Substitutions in a nanobody against a YgiT-type zinc finger protein

The nanobody in this tutorial covers a surface of the YgiT-type zinc finger protein from Xaviernesmea rhizosphaerae that is formed by the N-terminal loop, a short helix, and a strand with its adjoining loop. All structures and binding outcomes here are predictions, with no experimental measurements behind them.

Target: MLAKAPRLSTANEFGALIRVRCHGCRTRRHYRPLDLIAVFDNIPVLDLAPRFRCQKCSSAEFVQAEIWLPWPNEWPGLEIRELVRVDTVRRPVWKDVKV

Starting nanobody: QVQLQESGGGLVQAGGSLRLSCAASGNTFSILINGWYRQAPGKERELVASISSGGSTNYADSVKGRFTISRDNAKNTVYLQMNSLKPEDTAVYYCAALVEYRDGSGRPVAVQFLYWGQGTQVTVSS

Backbone model:
Amino acid sequence: MLAKAPRLSTANEFGALIRVRCHGCRTRRHYRPLDLIAVFDNIPVLDLAPRFRCQKCSSAEFVQAEIWLPWPNEWPGLEIRELVRVDTVRRPVWKDVKV
Amino acid sequence: QVQLQESGGGLVQAGGSLRLSCAASGNTFSILINGWYRQAPGKERELVASISSGGSTNYADSVKGRFTISRDNAKNTVYLQMNSLKPEDTAVYYCAALVEYRDGSGRPVAVQFLYWGQGTQVTVSS
């Protein structure tokens, strides 16, 4: 069978997290797949990297996103970046009419 | 490239058992997670069970206590033991593998791939 890029829903089904890391700065963050779906829709995990910028490098060049399933002993104390909300902004659309 | 081959499906009476197998073959790779999915006619594909390389398992609520997923790392084979089968377990069962390739030094390549088997039919009669 041909390989497919795994989607955020795949990670959620496995009970896994998404690890976003910068290879250059050795920083990393962990996200819940459902939170990322709320922000970006159910996209392939591979497509997440361009949506992020390393806080130290201010670049996506070394950013990688992957599915990561912690071992049972890795869960206690694990830091997760949790979604608080997705804000929307008003963007008016105008047209001129003659009365 | 990884190839997944399922076997062990068939027709069984309610209350019976089946054991599904999925053998992986191909180039140098690491399987991070194996999964068994199923799809019944008119329904969406759903995860039934998964197992990580570290041995952590997860099960759909509908199969907990009846199905057991296991791995034989030496054979690159994952199994699904299905006990106390019900007619609602009737579906095509698909093996899935989340894979990471290794470079010549044994380090993982940055991209993960999801591979699927071709499916094996399980039919549970009343």

Numbering runs sequentially along each chain and follows no antibody scheme. At the start, binder Ile33, Tyr37, Leu47, Ser50 and Leu114 surround Phe14 of the target helix. CDR3 also reaches the target's N-terminal loop at Ala3, Lys4 and Pro6, and its strand at Glu66 and Ile67. Each round makes substitutions in the parent sequence, meaning the best nanobody so far.

1. The sequence containing L98I and L114F, both in CDR3, is predicted to bind far more loosely. In the parent sequence, Leu98 rests against target Pro6 and Ile67, while Leu114 meets target Thr10 and Phe14 and pairs its backbone with that of Lys4. The variant has no reliable placement. Both sites stay hydrophobic, so the trouble may be shape, and the parent sequence is kept.

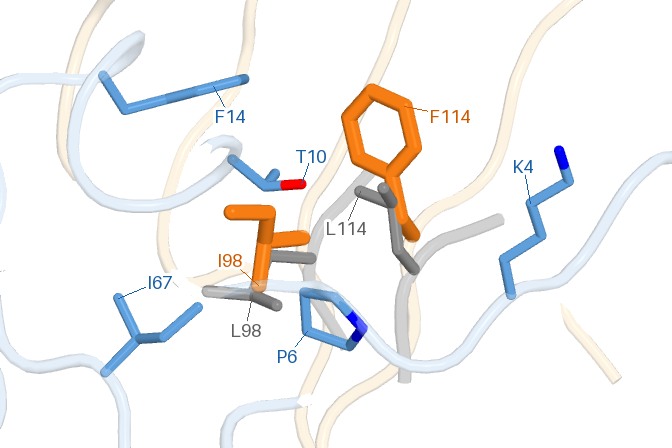
L98I and L114F, with old side chains in gray, new ones in orange, and target Lys4, Pro6, Thr10, Phe14 and Ile67 in blue. In every panel, a dashed line is a polar contact in that particular model; only those that persist from model to model count as bonds in the text.

2. Our model estimates that the CDR3 substitutions P108R and F113Y boost binding. Pro108 has no steady contact, whereas Arg108 lies against target His23 and hydrogen-bonds to it through the backbone, despite the positive charge of target Arg21 nearby. Tyr113 gives up the packing of Phe113 on target Ala3 and only brushes Lys4 and Pro6. The added contact might help, but neither substitution is tested alone. Both carry forward.

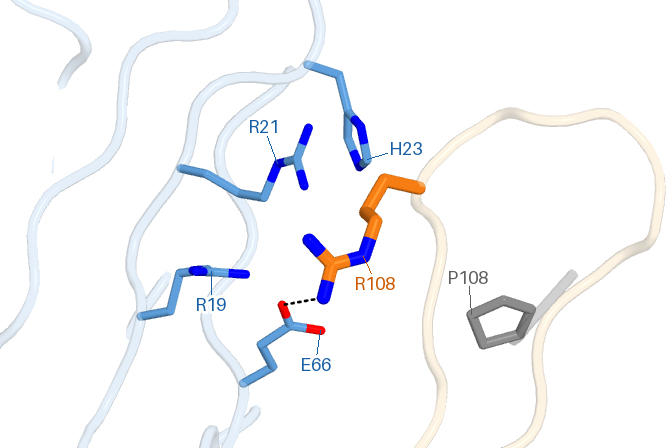
P108R near target Arg19, Arg21, His23 and Glu66, with the old binder laid onto the new pose.

3. Given F29S in CDR1 and V109T in CDR3, predicted binding rises. Position 29 has no lasting contact before or after. Val109 grazes target His23 and Gln64, and Thr109 also grazes Arg21. Elsewhere, binder Leu98 now reaches target Phe14. These small shifts do not clearly explain the gain. Both substitutions join the parent sequence.

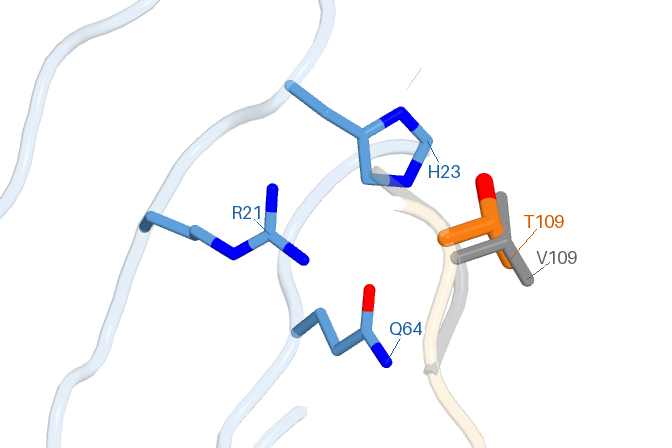
V109T beside target Arg21, His23 and Gln64.

4. The variant with L98P and Y115W shows greatly reduced binding in the model and is set aside. In the parent CDR3, Leu98 touches target Pro6, Phe14 and Ile67, and Tyr115 covers target Ala3. The variant cannot be placed with confidence. Proline is shorter than leucine and lacks a backbone NH, so it could disturb the base of the loop, although the larger tryptophan may also contribute.

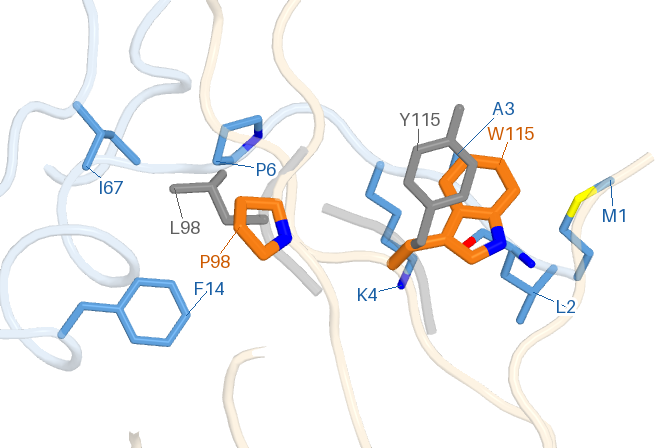
L98P and Y115W laid onto the earlier pose, near target Ala3, Pro6, Phe14 and Ile67.

5. Predicted binding under R108W and L114W is severely impaired, so neither is kept. Arg108 by now only skims target Gln64, while Leu114 remains seated against the target helix. No dependable pose emerges for the variant. One plausible reading is that tryptophan is too bulky for the space beside target Thr10 and Phe14.

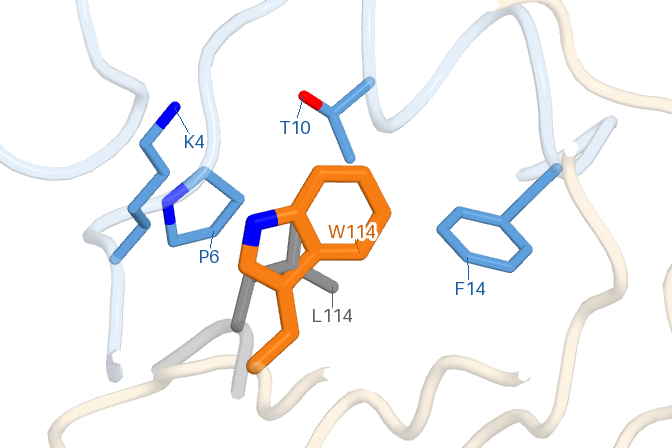
L114W among target Lys4, Pro6, Thr10 and Phe14.

6. Once T109E and Q112G are made in CDR3, the modelled interaction is badly undermined. Thr109 is peripheral, but Gln112 lies along target Glu66 and Ile67 and hydrogen-bonds to the Ile67 backbone. Glycine removes that side chain and adds flexibility, while glutamate brings negative charge toward a strand bearing Glu66. Either could matter, and the variant's pose is too uncertain to tell. The parent sequence stands.

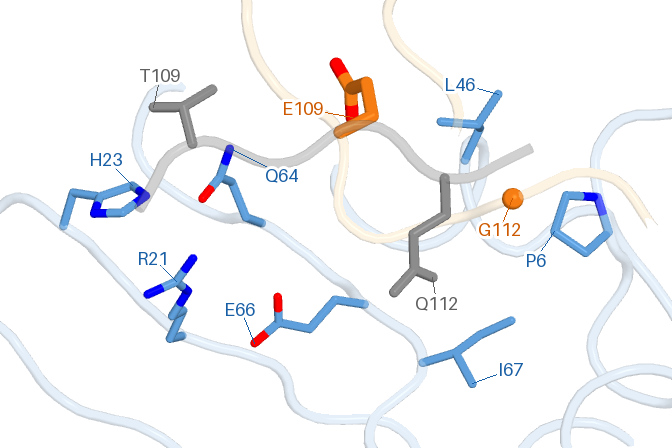
T109E and Q112G with target Arg21, His23, Gln64, Glu66 and Ile67.

7. The sequence containing L114E and Y115M is expected to bind far more loosely and is discarded. Met115 covers target Ala3 as tyrosine does. Glu114 keeps the backbone bond to target Lys4, touches Pro6 and Thr10, and hydrogen-bonds to Thr10, but loses Phe14. This suggests that a new polar bond is a poor exchange for hydrophobic packing against that ring.

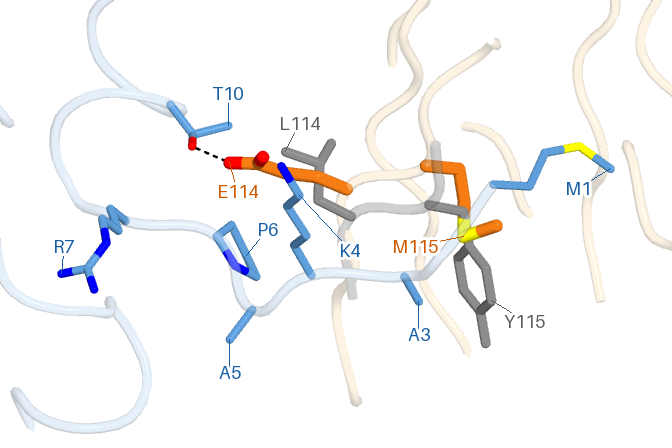
L114E and Y115M with target Ala3, Lys4, Pro6 and Thr10.

8. Our model estimates that L98Q and Y115D sharply diminish binding. A polar amide replaces the leucine facing target Pro6, Phe14 and Ile67, and a short acid replaces the ring over target Ala3. No trustworthy pose results. These nonpolar target side chains probably cannot repay the cost of stripping water from polar groups. The parent sequence is retained.

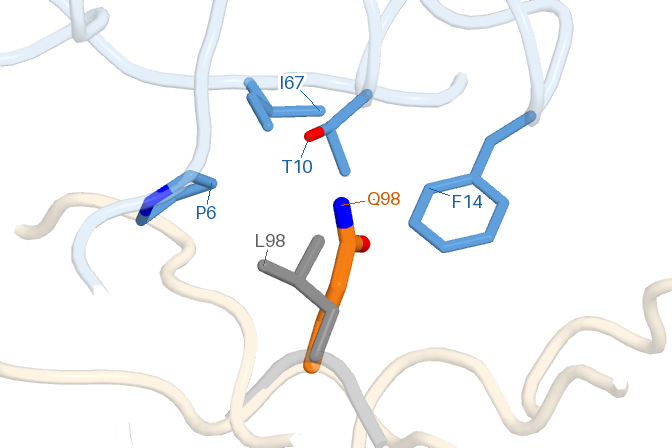
L98Q laid onto the earlier pose, beside target Pro6, Thr10, Phe14 and Ile67.

9. Given S56N in CDR2 and L114A in CDR3, computed binding drops steeply, and both are dropped. Ser56 makes only glancing contact with target Pro72, whereas Leu114 fills the space by target Thr10 and Phe14. The variant has no convincing placement, but a gap left by the small alanine seems the likelier cause.

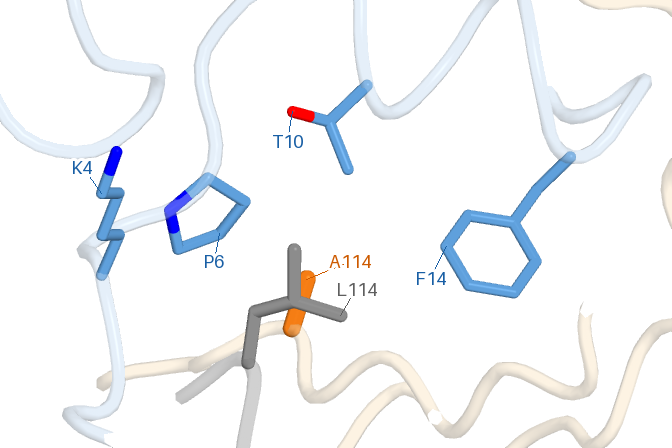
L114A with target Lys4, Pro6, Thr10 and Phe14.

10. The variant with S50D and R108K shows much reduced predicted binding and is not adopted. Lysine preserves the charge of Arg108, which scarcely reaches target Gln64. Ser50 in CDR2 sits against target Phe14, so aspartate would put a charge beside that ring and near acidic Glu13. This is a likely penalty, though no reliable pose confirms it.

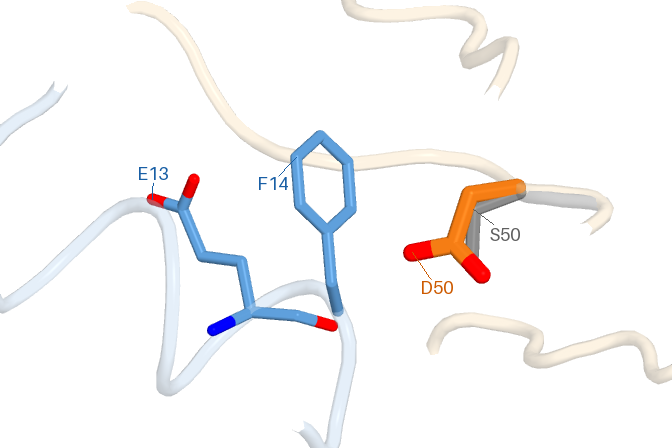
S50D laid onto the earlier pose, next to target Glu13 and Phe14.

11. Modelled binding under I33F and L114F is heavily impaired. In CDR1, Phe33 keeps the contacts of isoleucine with target Phe14 and Leu69 and adds Ala16. Phe114 keeps the partners of leucine. However, binder Tyr37, Leu47 and Leu98 all lose their packing on target Phe14, suggesting that the larger rings crowd their neighbours away. The parent sequence stays.

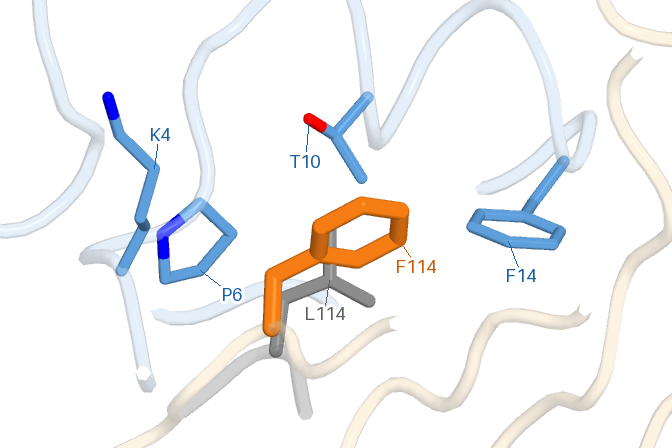
L114F against target Lys4, Pro6, Thr10 and Phe14.

12. Once N58K and A110V are made, the predicted interaction is strengthened. In CDR2, Lys58 retains the hydrogen bond that asparagine makes to the backbone of target Glu13, and its longer chain also lies over Phe14 and Gly15. In CDR3, Val110 keeps a backbone hydrogen bond to target Gln64 and adds packing on Glu66. These additions appear to outweigh the loss of contact between binder Leu98 and target Phe14. Both substitutions enter the parent sequence.

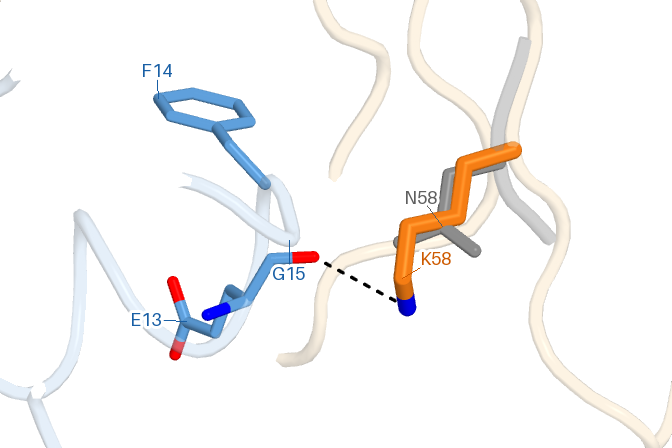
N58K beside target Glu13, Phe14 and Gly15.

13. The sequence containing I33F and V110Q is computed to bind more loosely and is not kept. Phe33 again adds target Ala16, while Gln110 trades packing on target Glu66 for a hydrogen bond to Arg21. Binder Gln3 gains target Met1, but binder Lys58 and Tyr113 slip off Phe14 and Ala3, respectively. As in round 11, new contacts seem to come at the expense of existing packing.

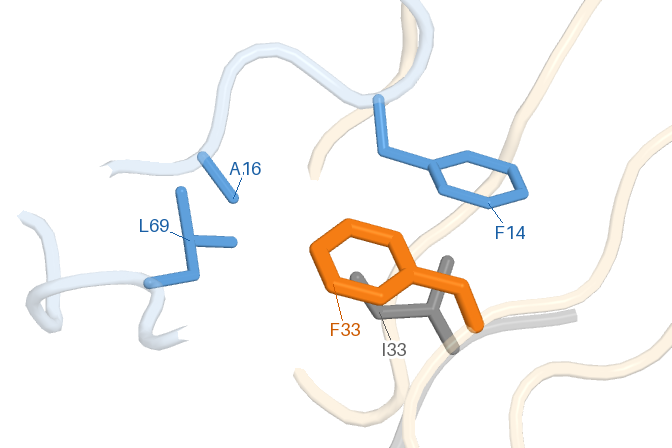
I33F with target Phe14, Ala16 and Leu69.

14. Our model estimates that S50A and S56G, both in CDR2, diminish binding. Ala50 still meets target Phe14, and Gly56 loses the light touch on target Pro72. Binder Lys58 leaves Phe14 and gains a hydrogen bond to the backbone of target Asn12, while binder Thr109 settles on target His23. Thinner cover of Phe14 or a more flexible CDR2 could be responsible. The parent sequence is unchanged.

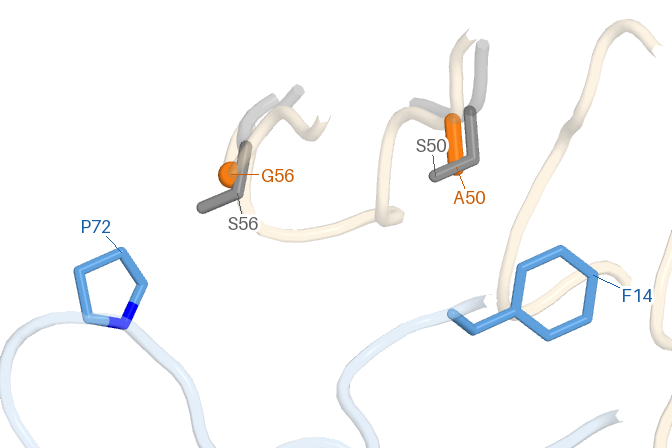
S50A and S56G with target Phe14 and Pro72.

15. Given R108P and V110A, which restore two starting residues, predicted binding stays about level. In the parent sequence, Arg108 now touches target His23 and makes a backbone hydrogen bond to Arg21, but lies near positive Arg26. Pro108 has no steady contact. Ala110 rests on target Gln64 and Glu66 without the backbone bond of valine, and binder Glu100 is no longer close to Glu66. Reduced repulsion may offset the lost bonds. The parent sequence is kept.

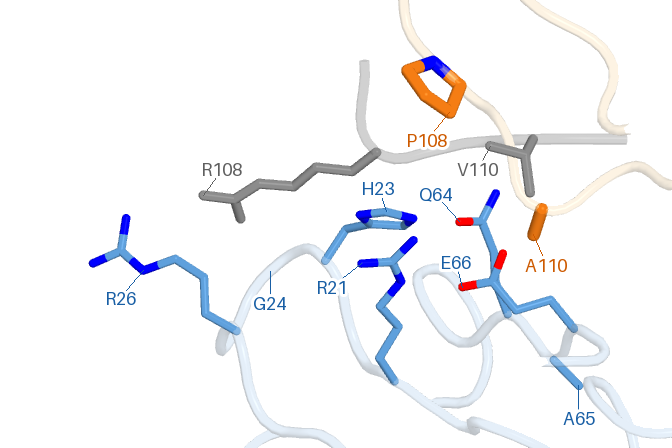
R108P and V110A near target Arg21, His23, Arg26, Gln64 and Glu66.

16. The variant with K58Y and R108P shows reduced binding in the model and is set aside. Here Pro108 keeps the backbone bond to target Arg21 and the contact with His23. Tyr58 merely brushes target Glu13, losing the hydrogen bond of lysine and its packing on Phe14 and Gly15. Position 58 is therefore the more probable cause, perhaps because a rigid ring cannot follow the path of a flexible chain.

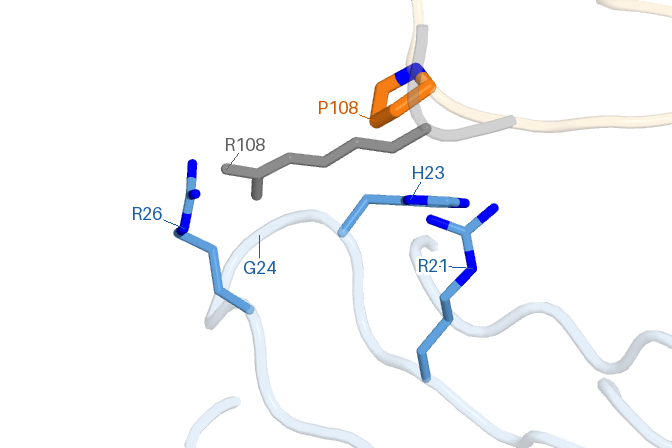
R108P with target Arg21, His23, Gly24 and Arg26.

The best design comes from round 12. It carries F29S, N58K, P108R, V109T, A110V and F113Y, has a confidently modelled interface, and is predicted to bind far better than the starting nanobody.

Final nanobody: QVQLQESGGGLVQAGGSLRLSCAASGNTSSILINGWYRQAPGKERELVASISSGGSTKYADSVKGRFTISRDNAKNTVYLQMNSLKPEDTAVYYCAALVEYRDGSGRRTVVQYLYWGQGTQVTVSS

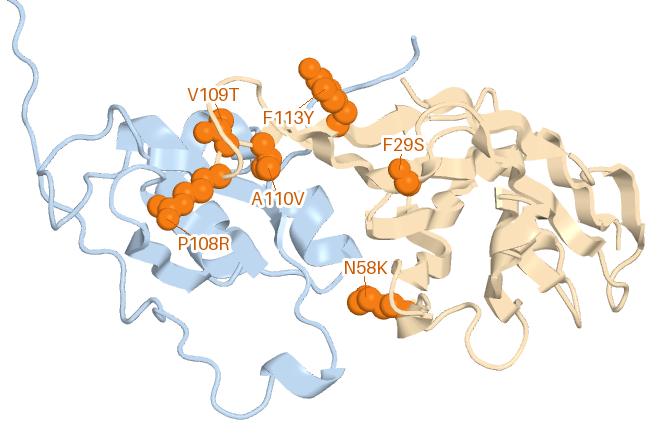
The whole final complex, with the target in pale blue, the binder in pale orange, and side chains that differ from the start as orange spheres.

The predictions favor a binder that closely surrounds target Phe14, using Ile33, Tyr37, Leu47, a small uncharged Ser50, a long flexible Lys58 and Leu114. Tyr37 and Lys58 also hydrogen-bond to target Glu13. In CDR3, they favor leucine at both 98 and 114, since every variant that changes either fares far worse, although always with a second substitution present. Binder Gln112 and a compact nonpolar residue at 110 hold the target strand, while Tyr113 and Tyr115 cover target Ala3. Positions 29, 108 and 109 appear to leave more room for change.

The predictions argue against larger rings at 33, 58 or 114, acidic side chains facing target Phe14, and cutting back the side chains at 112 or 114. An extra contact seems unlikely to pay when it disrupts the wider packing around that phenylalanine.